Mutations in a minibinder against GldD

The target is gliding motility lipoprotein GldD from Flavobacteriales: MKQLIPTFFLAVLLVSCGKDQLSDHFNCKDINTKNNLKEYRDFLKNFYIEIPDNWKTELFYDEYSSSVFAADTTKNLTESFLLDISWRQGELNIDDAFKKQLQDSVLNTQRLTTIKDGMITFKNKPSFFNLAGGKQGNYNYQFFQLYVKTGMDEYITLTSKVYGDKKIARRICESIAYFNTLRIIK

The starting binder is: GLTWEDYLKDQKFPQEVTDKFEKEYEEYLKKVKELGRDGEDPKDVFLERFKVFYEEEYKELKEAGGTKHSLYVLKKILFEIEIIYYYLQ

This is the structural model for those sequences.
Amino acid sequence: MKQLIPTFFLAVLLVSCGKDQLSDHFNCKDINTKNNLKEYRDFLKNFYIEIPDNWKTELFYDEYSSSVFAADTTKNLTESFLLDISWRQGELNIDDAFKKQLQDSVLNTQRLTTIKDGMITFKNKPSFFNLAGGKQGNYNYQFFQLYVKTGMDEYITLTSKVYGDKKIARRICESIAYFNTLRIIK
Amino acid sequence: GLTWEDYLKDQKFPQEVTDKFEKEYEEYLKKVKELGRDGEDPKDVFLERFKVFYEEEYKELKEAGGTKHSLYVLKKILFEIEIIYYYLQ
């Protein structure tokens, strides 16, 4: 009688709870997404992402890539962020060489220095995030990148571009909240 | 610095790709003029985006011969720049 019930309750609850290593790395607290979310499927049918229906959103694709780009145009540039969620066909090996290549590329091509990075699990897939900062034009600028290995020869990137100095940590956490709506198709 | 003309001249893309890119770029310039920004030099944003495109995608495009991918990347860059100009109004 007593040996069966408690374990079943905990197992059901644990299965329904998501773990958010990314929010933990950024100490995200009290983050609310907007309540007017619309679900977008990328053109090549590799993922869903939820974006408010009053943001400027556009889909891009070719034979091997498919993206949802979105920006909160209800706010000023220094209070918003630009999101890009992209599926790509290609091999992704998340290792120290990849980490170095990514950080060197961001430094050499965009003059952004890595602030924070980590190898994590995101949506039950091997993943790597990188946050880099510097300037773009006259703005202080941070570039958040999340790479998610979805298969042997495919992956998803999720990026956020944050301009200006206002509430940077909060805007990164808001971006993460939208990335958490990602649903990988197969 | 790198300009659209320099980029196109050096790539030797098939004419179809060049024509599509030129059409997209002409539409972008028209948009800049409509926003009252045609006297401004968006050089910082363009040059940084082109540098990333040139170094990362040019190598892949050249090796793979994938002309559609370069248009995909260029359209995303132009749209992002249009968004930045929208914010700066």

All structures and binding effects described here are computed, not measured.

1. In p.Trp4Phe + p.Phe13Arg + p.Lys68Glu, only Lys68 starts with a steady contact, against target Glu63. This design is likely a far better binder than the starting one and becomes the parent. The pose shifts: on helix 1, Phe4 settles among target Leu92, Phe98, Leu102 and Tyr147, and binder Tyr7 reaches target Arg88 and Tyr147. Arg13 stays free, while Glu68 meets target Asp62. Covering the hydrophobic patch plausibly helps, though no single mutation can be credited.

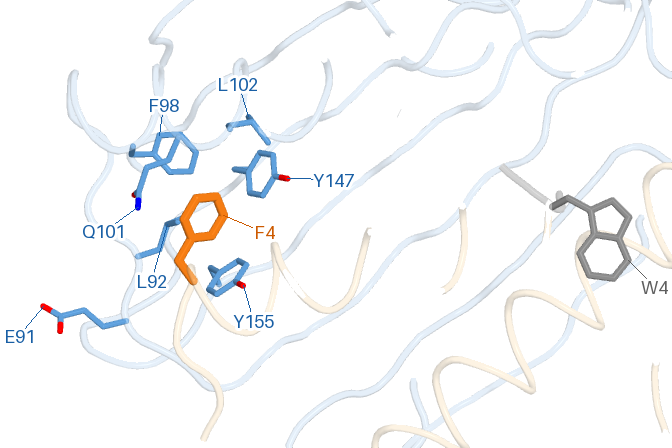
p.Trp4Phe (old side chain gray, new orange) near target Leu92, Phe98 and Tyr147 (blue), with the old binder laid onto the new pose. Only one of the repeated predictions is pictured each time, with dashes for its possible hydrogen bonds; the discussion ignores those that don't recur across predictions.

2. With p.Asp19Glu + p.Lys76Leu + p.Phe79Val, the binder changes residues touching target Arg111 and Gln136 (Asp19), Ser67, Asp84 and Ser86 (Lys76), and Lys56, Glu58, Phe60 and Phe69 (Phe79). Against the parent, it likely loses on binding. Glu19 keeps its Arg111 salt bridge, Leu76 touches only Phe60, and Val79 loses Lys56. Leucine cannot replace lysine's hydrogen bonds and salt bridge, which may explain part of the loss.

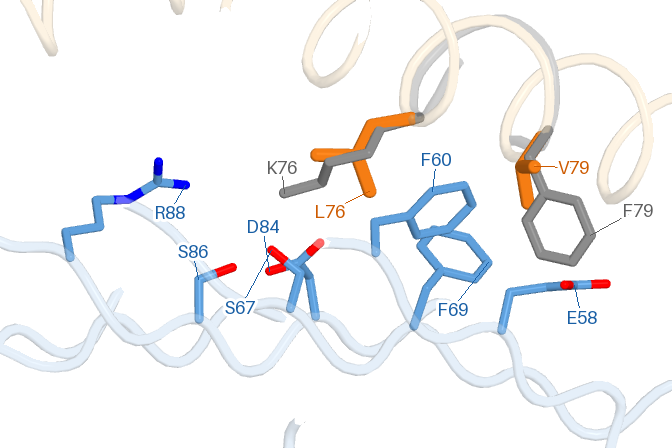
p.Lys76Leu + p.Phe79Val near target Phe60, Ser67, Phe69 and Asp84.

3. Next comes p.Tyr72Trp + p.Lys76Leu + p.Leu88Ser. Binder Tyr72 lies along target Phe60 to Asp62 and, like Lys76, hydrogen-bonds to target Ser67; Leu88 rests against target Leu77 and Leu82. The design is predicted to underperform the parent by far. No reliable pose emerges, perhaps because helix 3 gives up polar and hydrophobic contacts together.

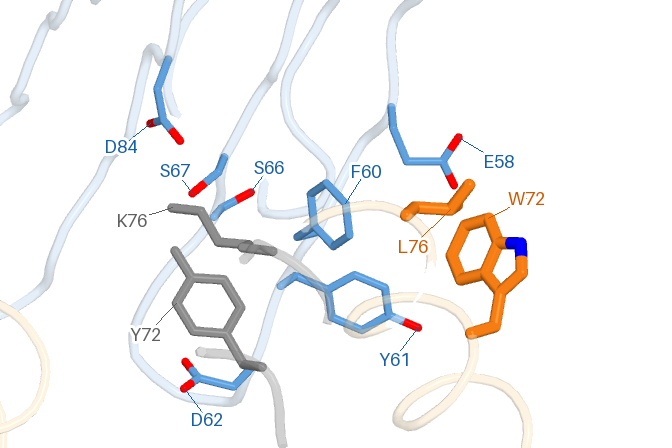
p.Tyr72Trp + p.Lys76Leu laid onto the parent's pose, near target Phe60, Ser67 and Asp84.

4. In p.Lys12Arg + p.Glu68Lys + p.Glu80Tyr, the old Lys12 touches target Thr109, Glu68 touches target Asp62, and Glu80 pairs with target Lys161 beside Phe69 and Leu82. Predicted affinity worsens sharply. The binder cannot be placed reliably; a rigid ring may fit poorly at position 80, but that mutation is not isolated.

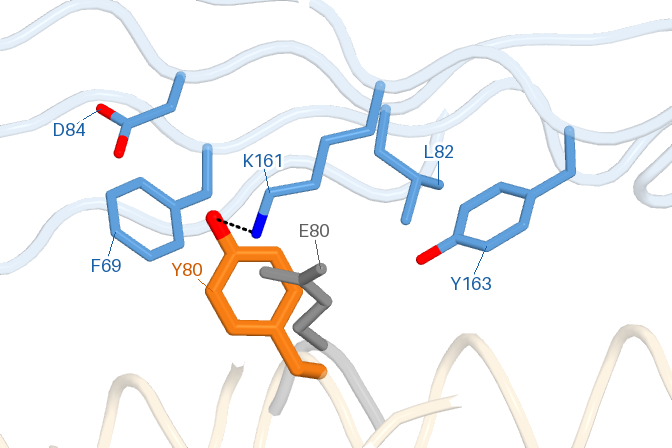
p.Glu80Tyr near target Phe69, Leu82 and Lys161.

5. The pair p.Tyr72Trp + p.Glu80Trp replaces binder partners of target Ser67 and Lys161. This is likely a far poorer binder than the parent. There is no dependable pose to inspect, but two bulky indoles could crowd the target's strands while removing polar bonds.

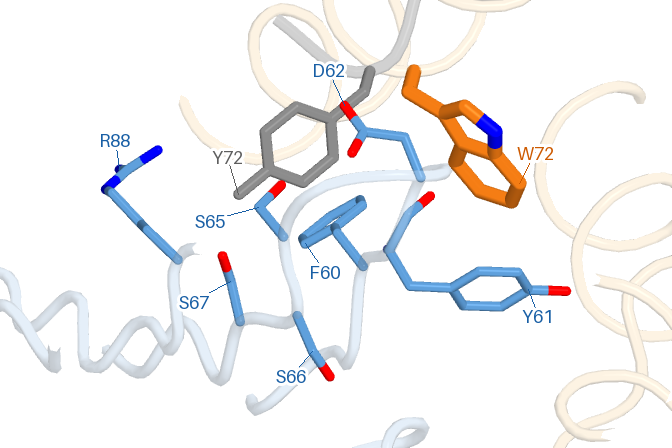
p.Tyr72Trp near target Phe60, Tyr61 and Ser67.

6. With p.Gln15Lys + p.Glu68Lys + p.Leu88Phe, the binder changes Gln15, which touches target Thr109 and Gln110 and hydrogen-bonds to Gln136, along with its contacts at target Asp62 and Leu77. Against the parent, it likely loses heavily. Its placement is uncertain, so contacts cannot explain the loss.

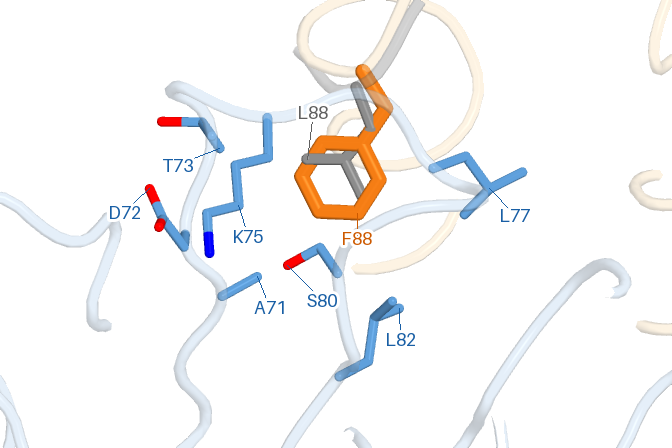
p.Leu88Phe near target Thr73, Leu77 and Leu82.

7. In p.His69Phe + p.Phe79Asp + p.Gln89Trp, the old His69 hydrogen-bonds to target Asp62, Phe79 covers target Phe60 and Phe69, and Gln89 grazes target Asn76. The design is predicted to fall far short of the parent and has no convincing pose. A carboxylate probably sits badly among those rings, close to target Glu58, and losing histidine's hydrogen bond may add to the cost.

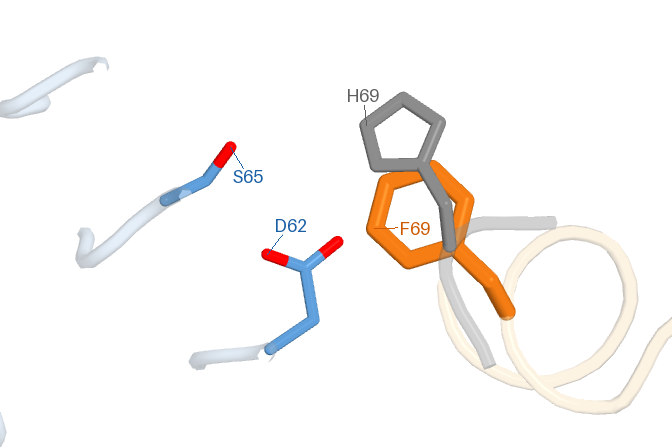
p.His69Phe laid onto the parent's pose, near target Asp62 and Ser65.

8. The pair p.Gly1Asn + p.Asp19Glu alters a terminus that brushes target Tyr64 and Gln89, and the acid bound to target Arg111 and Gln136. Predicted affinity is maintained, and the parent stays. Asn1 finds no steady partner; Glu19 loses Gln136 but keeps the salt bridge, suggesting that either acid serves.

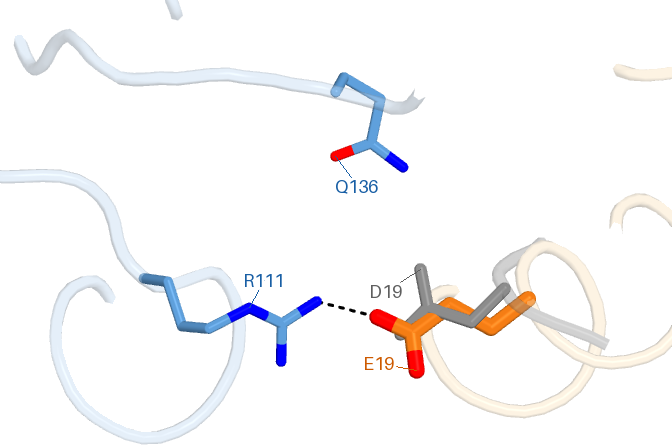
p.Asp19Glu near target Arg111 and Gln136.

9. In p.Phe4Trp + p.Pro14His, the old Phe4 occupies the patch around target Phe98, while Pro14 has no steady contact. This is likely a better binder and becomes the parent. Trp4 keeps the packing and adds a hydrogen bond to target Gln101, His14 hydrogen-bonds to target Lys161, and binder Asp10 pairs with target Arg88. The added polar bonds may help, as may removing a proline from helix 1; the two mutations are not separated.

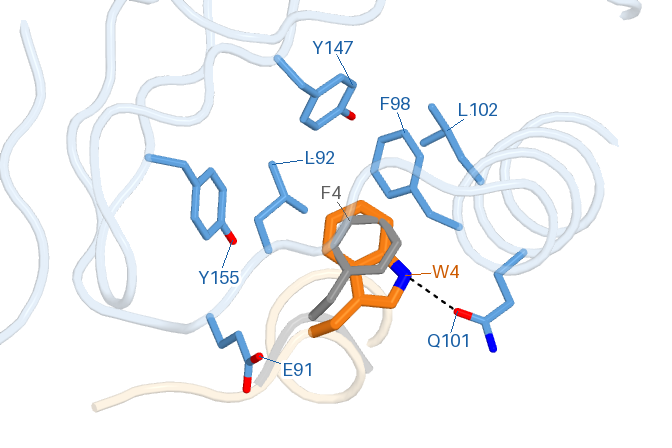
p.Phe4Trp near target Phe98, Gln101 and Tyr147.

10. With p.Gln15Ser + p.Glu22Tyr, the binder replaces side chains hydrogen-bonded to target Gln136 and the Gly137 backbone. Against the new parent, it likely ties. Ser15 bonds to the backbone of target Thr109, and Tyr22 lies on target Gly137 and bonds to Asn138, apparently trading one set of polar contacts for another.

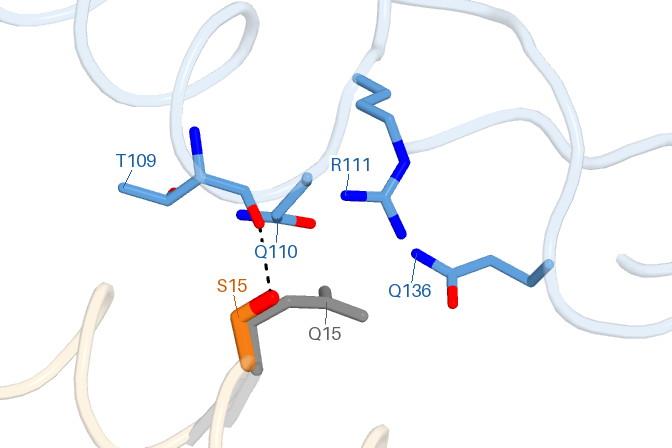
p.Gln15Ser near target Thr109, Gln110 and Gln136.

11. Of the residues changed in p.Glu5Asp + p.Tyr28Phe + p.Lys75Asn, only Lys75 steadily touches the target, at Phe60. The design is predicted to match the parent. Asn75 keeps that contact and the other two stay free, so the lysine's charge seems dispensable.

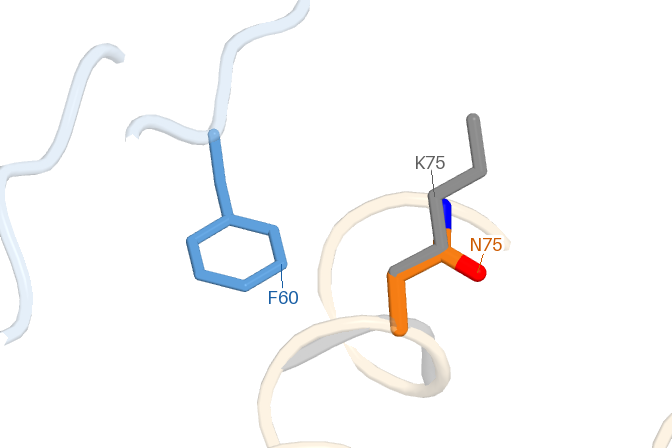
p.Lys75Asn beside target Phe60.

12. In p.Gly1Met + p.Asp44Glu + p.Glu80Gln, the old Gly1 skims the target, Asp44 has no steady partner, and Glu80 forms the salt bridge to target Lys161. Modelled affinity holds. Met1 rests on target Gln89, Glu44 stays free, and Gln80 retains the packing and hydrogen-bonds to Lys161, so a neutral polar group appears adequate.

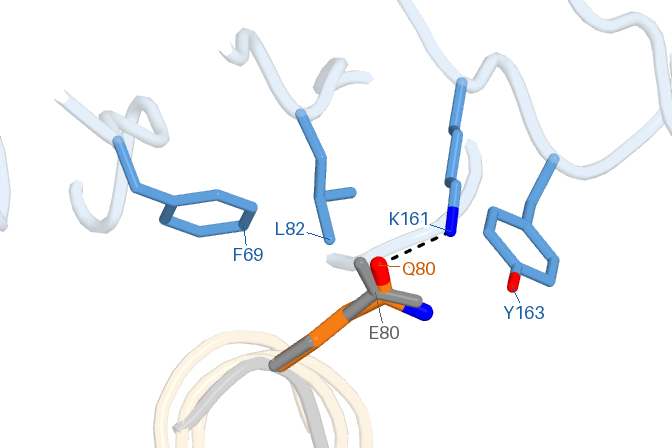
p.Glu80Gln near target Phe69, Leu82 and Lys161.

13. The pair p.Tyr7Glu + p.Glu80Arg replaces a ring lying against target Arg88, Tyr147 and Thr157 and reverses the charge facing target Lys161. It is likely on par with the parent. Glu7 forms a salt bridge with target Arg88 and a hydrogen bond with Tyr155. Arg80 pairs with target Asp84, which may offset repulsion from Lys161.

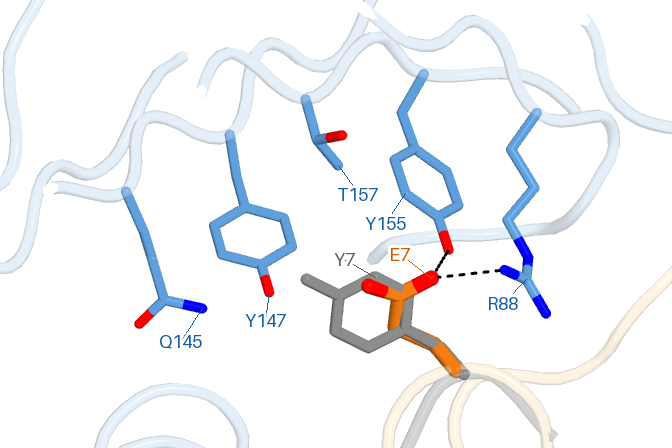
p.Tyr7Glu near target Arg88, Tyr147 and Tyr155.

14. With p.Glu68Lys + p.Leu88Phe, the binder changes its contacts at target Asp62 and at Thr73, Leu77 and Ser80. Against the parent, it likely ties. Lys68 only grazes Asp62, while Phe88 spreads across the target loop but loses a backbone hydrogen bond to Leu77. This casts suspicion on p.Gln15Lys in design 6, although the parents differ.

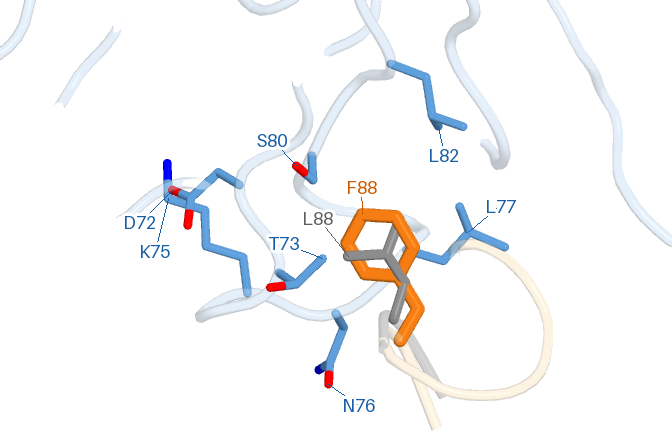
p.Leu88Phe near target Thr73, Asn76 and Leu77.

15. The pair p.Tyr7Glu + p.Glu80Asp again changes the residues facing target Arg88 and Lys161. The design is expected to match the parent. Glu7 bonds to target Arg88 and Tyr155, plausibly compensating for the missing ring. The shorter Asp80 keeps its salt bridge but no longer reaches target Leu82.

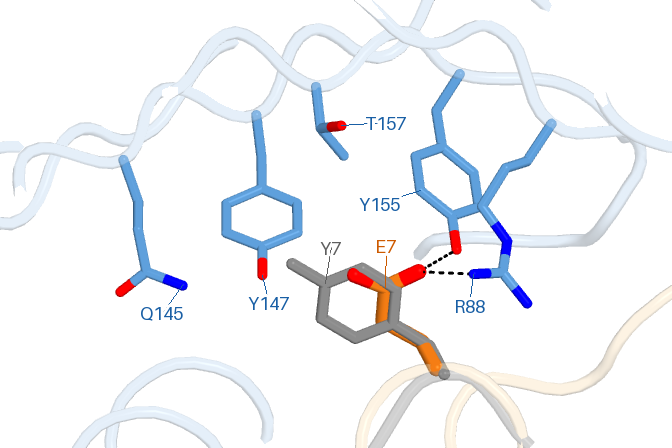
p.Tyr7Glu near target Arg88, Tyr155 and Thr157.

16. In p.Tyr54Phe + p.Lys75Asn, the old Tyr54 has no steady contact and Lys75 leans on target Phe60. Predicted affinity is essentially unchanged. Phe54 stays free and Asn75 still meets Phe60, so the target probably sees little difference.

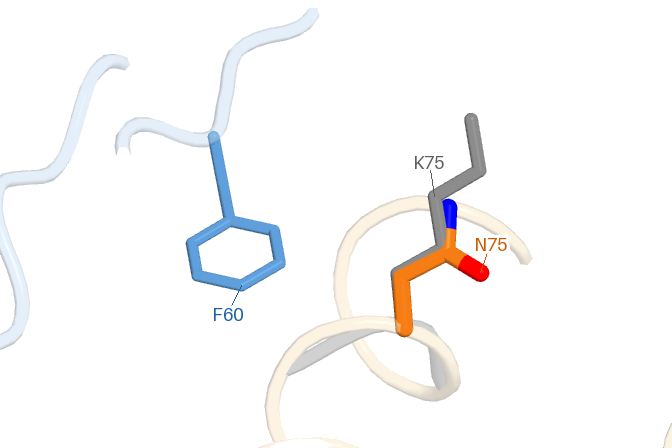
p.Lys75Asn with target Phe60.

17. With p.Trp4Ser + p.Glu68Tyr + p.Leu88Thr, the binder changes its contacts at the target's Phe98 patch, Asp62 and the Leu77 loop. It is likely on par with the parent. Ser4 still touches target Leu92 and Phe98, Tyr68 brushes Asp62, and Thr88 keeps the backbone bond to Leu77. New hydrogen bonds from the binder's N-terminal backbone to target Glu91 and Tyr155 may make up for the lost indole.

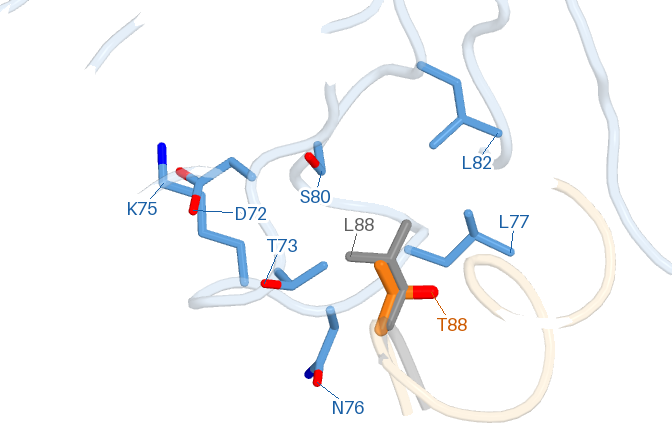
p.Leu88Thr near target Thr73, Leu77 and Ser80.

18. In p.Lys20Arg + p.Lys75Asn, the old Lys20 lacks a steady partner and Lys75 touches target Phe60. Against the parent, the design likely ties. Arg20 stays free and Asn75 preserves the contact, again suggesting that position 75 needs no charge.

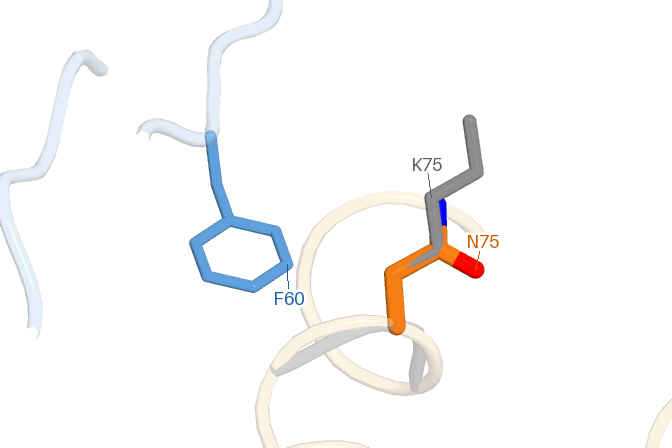
p.Lys75Asn next to target Phe60.

The best design overall is design 9, predicted to bind far better than the start. With Trp4 restored, its net mutations are p.Phe13Arg + p.Pro14His + p.Lys68Glu: GLTWEDYLKDQKRHQEVTDKFEKEYEEYLKKVKELGRDGEDPKDVFLERFKVFYEEEYKELKEAGGTEHSLYVLKKILFEIEIIYYYLQ

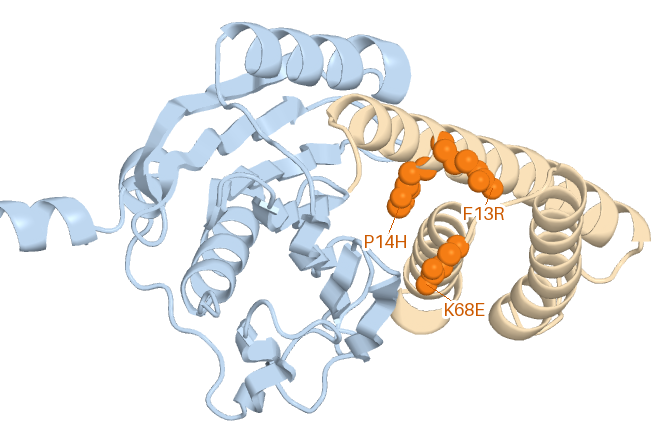
The final complex, with the target pale blue, the binder pale orange and side chains that differ from the start as orange spheres.

The predictions favor a binder that engages GldD with both helix 1 and helix 3. On helix 3, they favor keeping Tyr72 and Lys76 for polar bonds around target Ser67 and Asp84, His69 for target Asp62, and Phe79 over target Phe60 and Phe69, with binder Ile83 and Ile84 extending the hydrophobic contact. Binder position 80 accepts Glu, Gln, Asp or Arg, the last two seen only alongside Glu7.

On helix 1, the favored combination is Trp4 on the target's Phe98 patch, His14 toward target Lys161, Tyr or Glu at position 7 against target Arg88, and an acid at 19 for target Arg111. Binder positions 4, 68, 75 and 88 allow some variety without predicted gain.

The predictions argue against aromatic rings at binder position 80, and against Trp72, Leu76, Val79 or Asp79, Phe69 and possibly Lys15. Each appears only alongside other mutations, so the individual penalties remain inferences.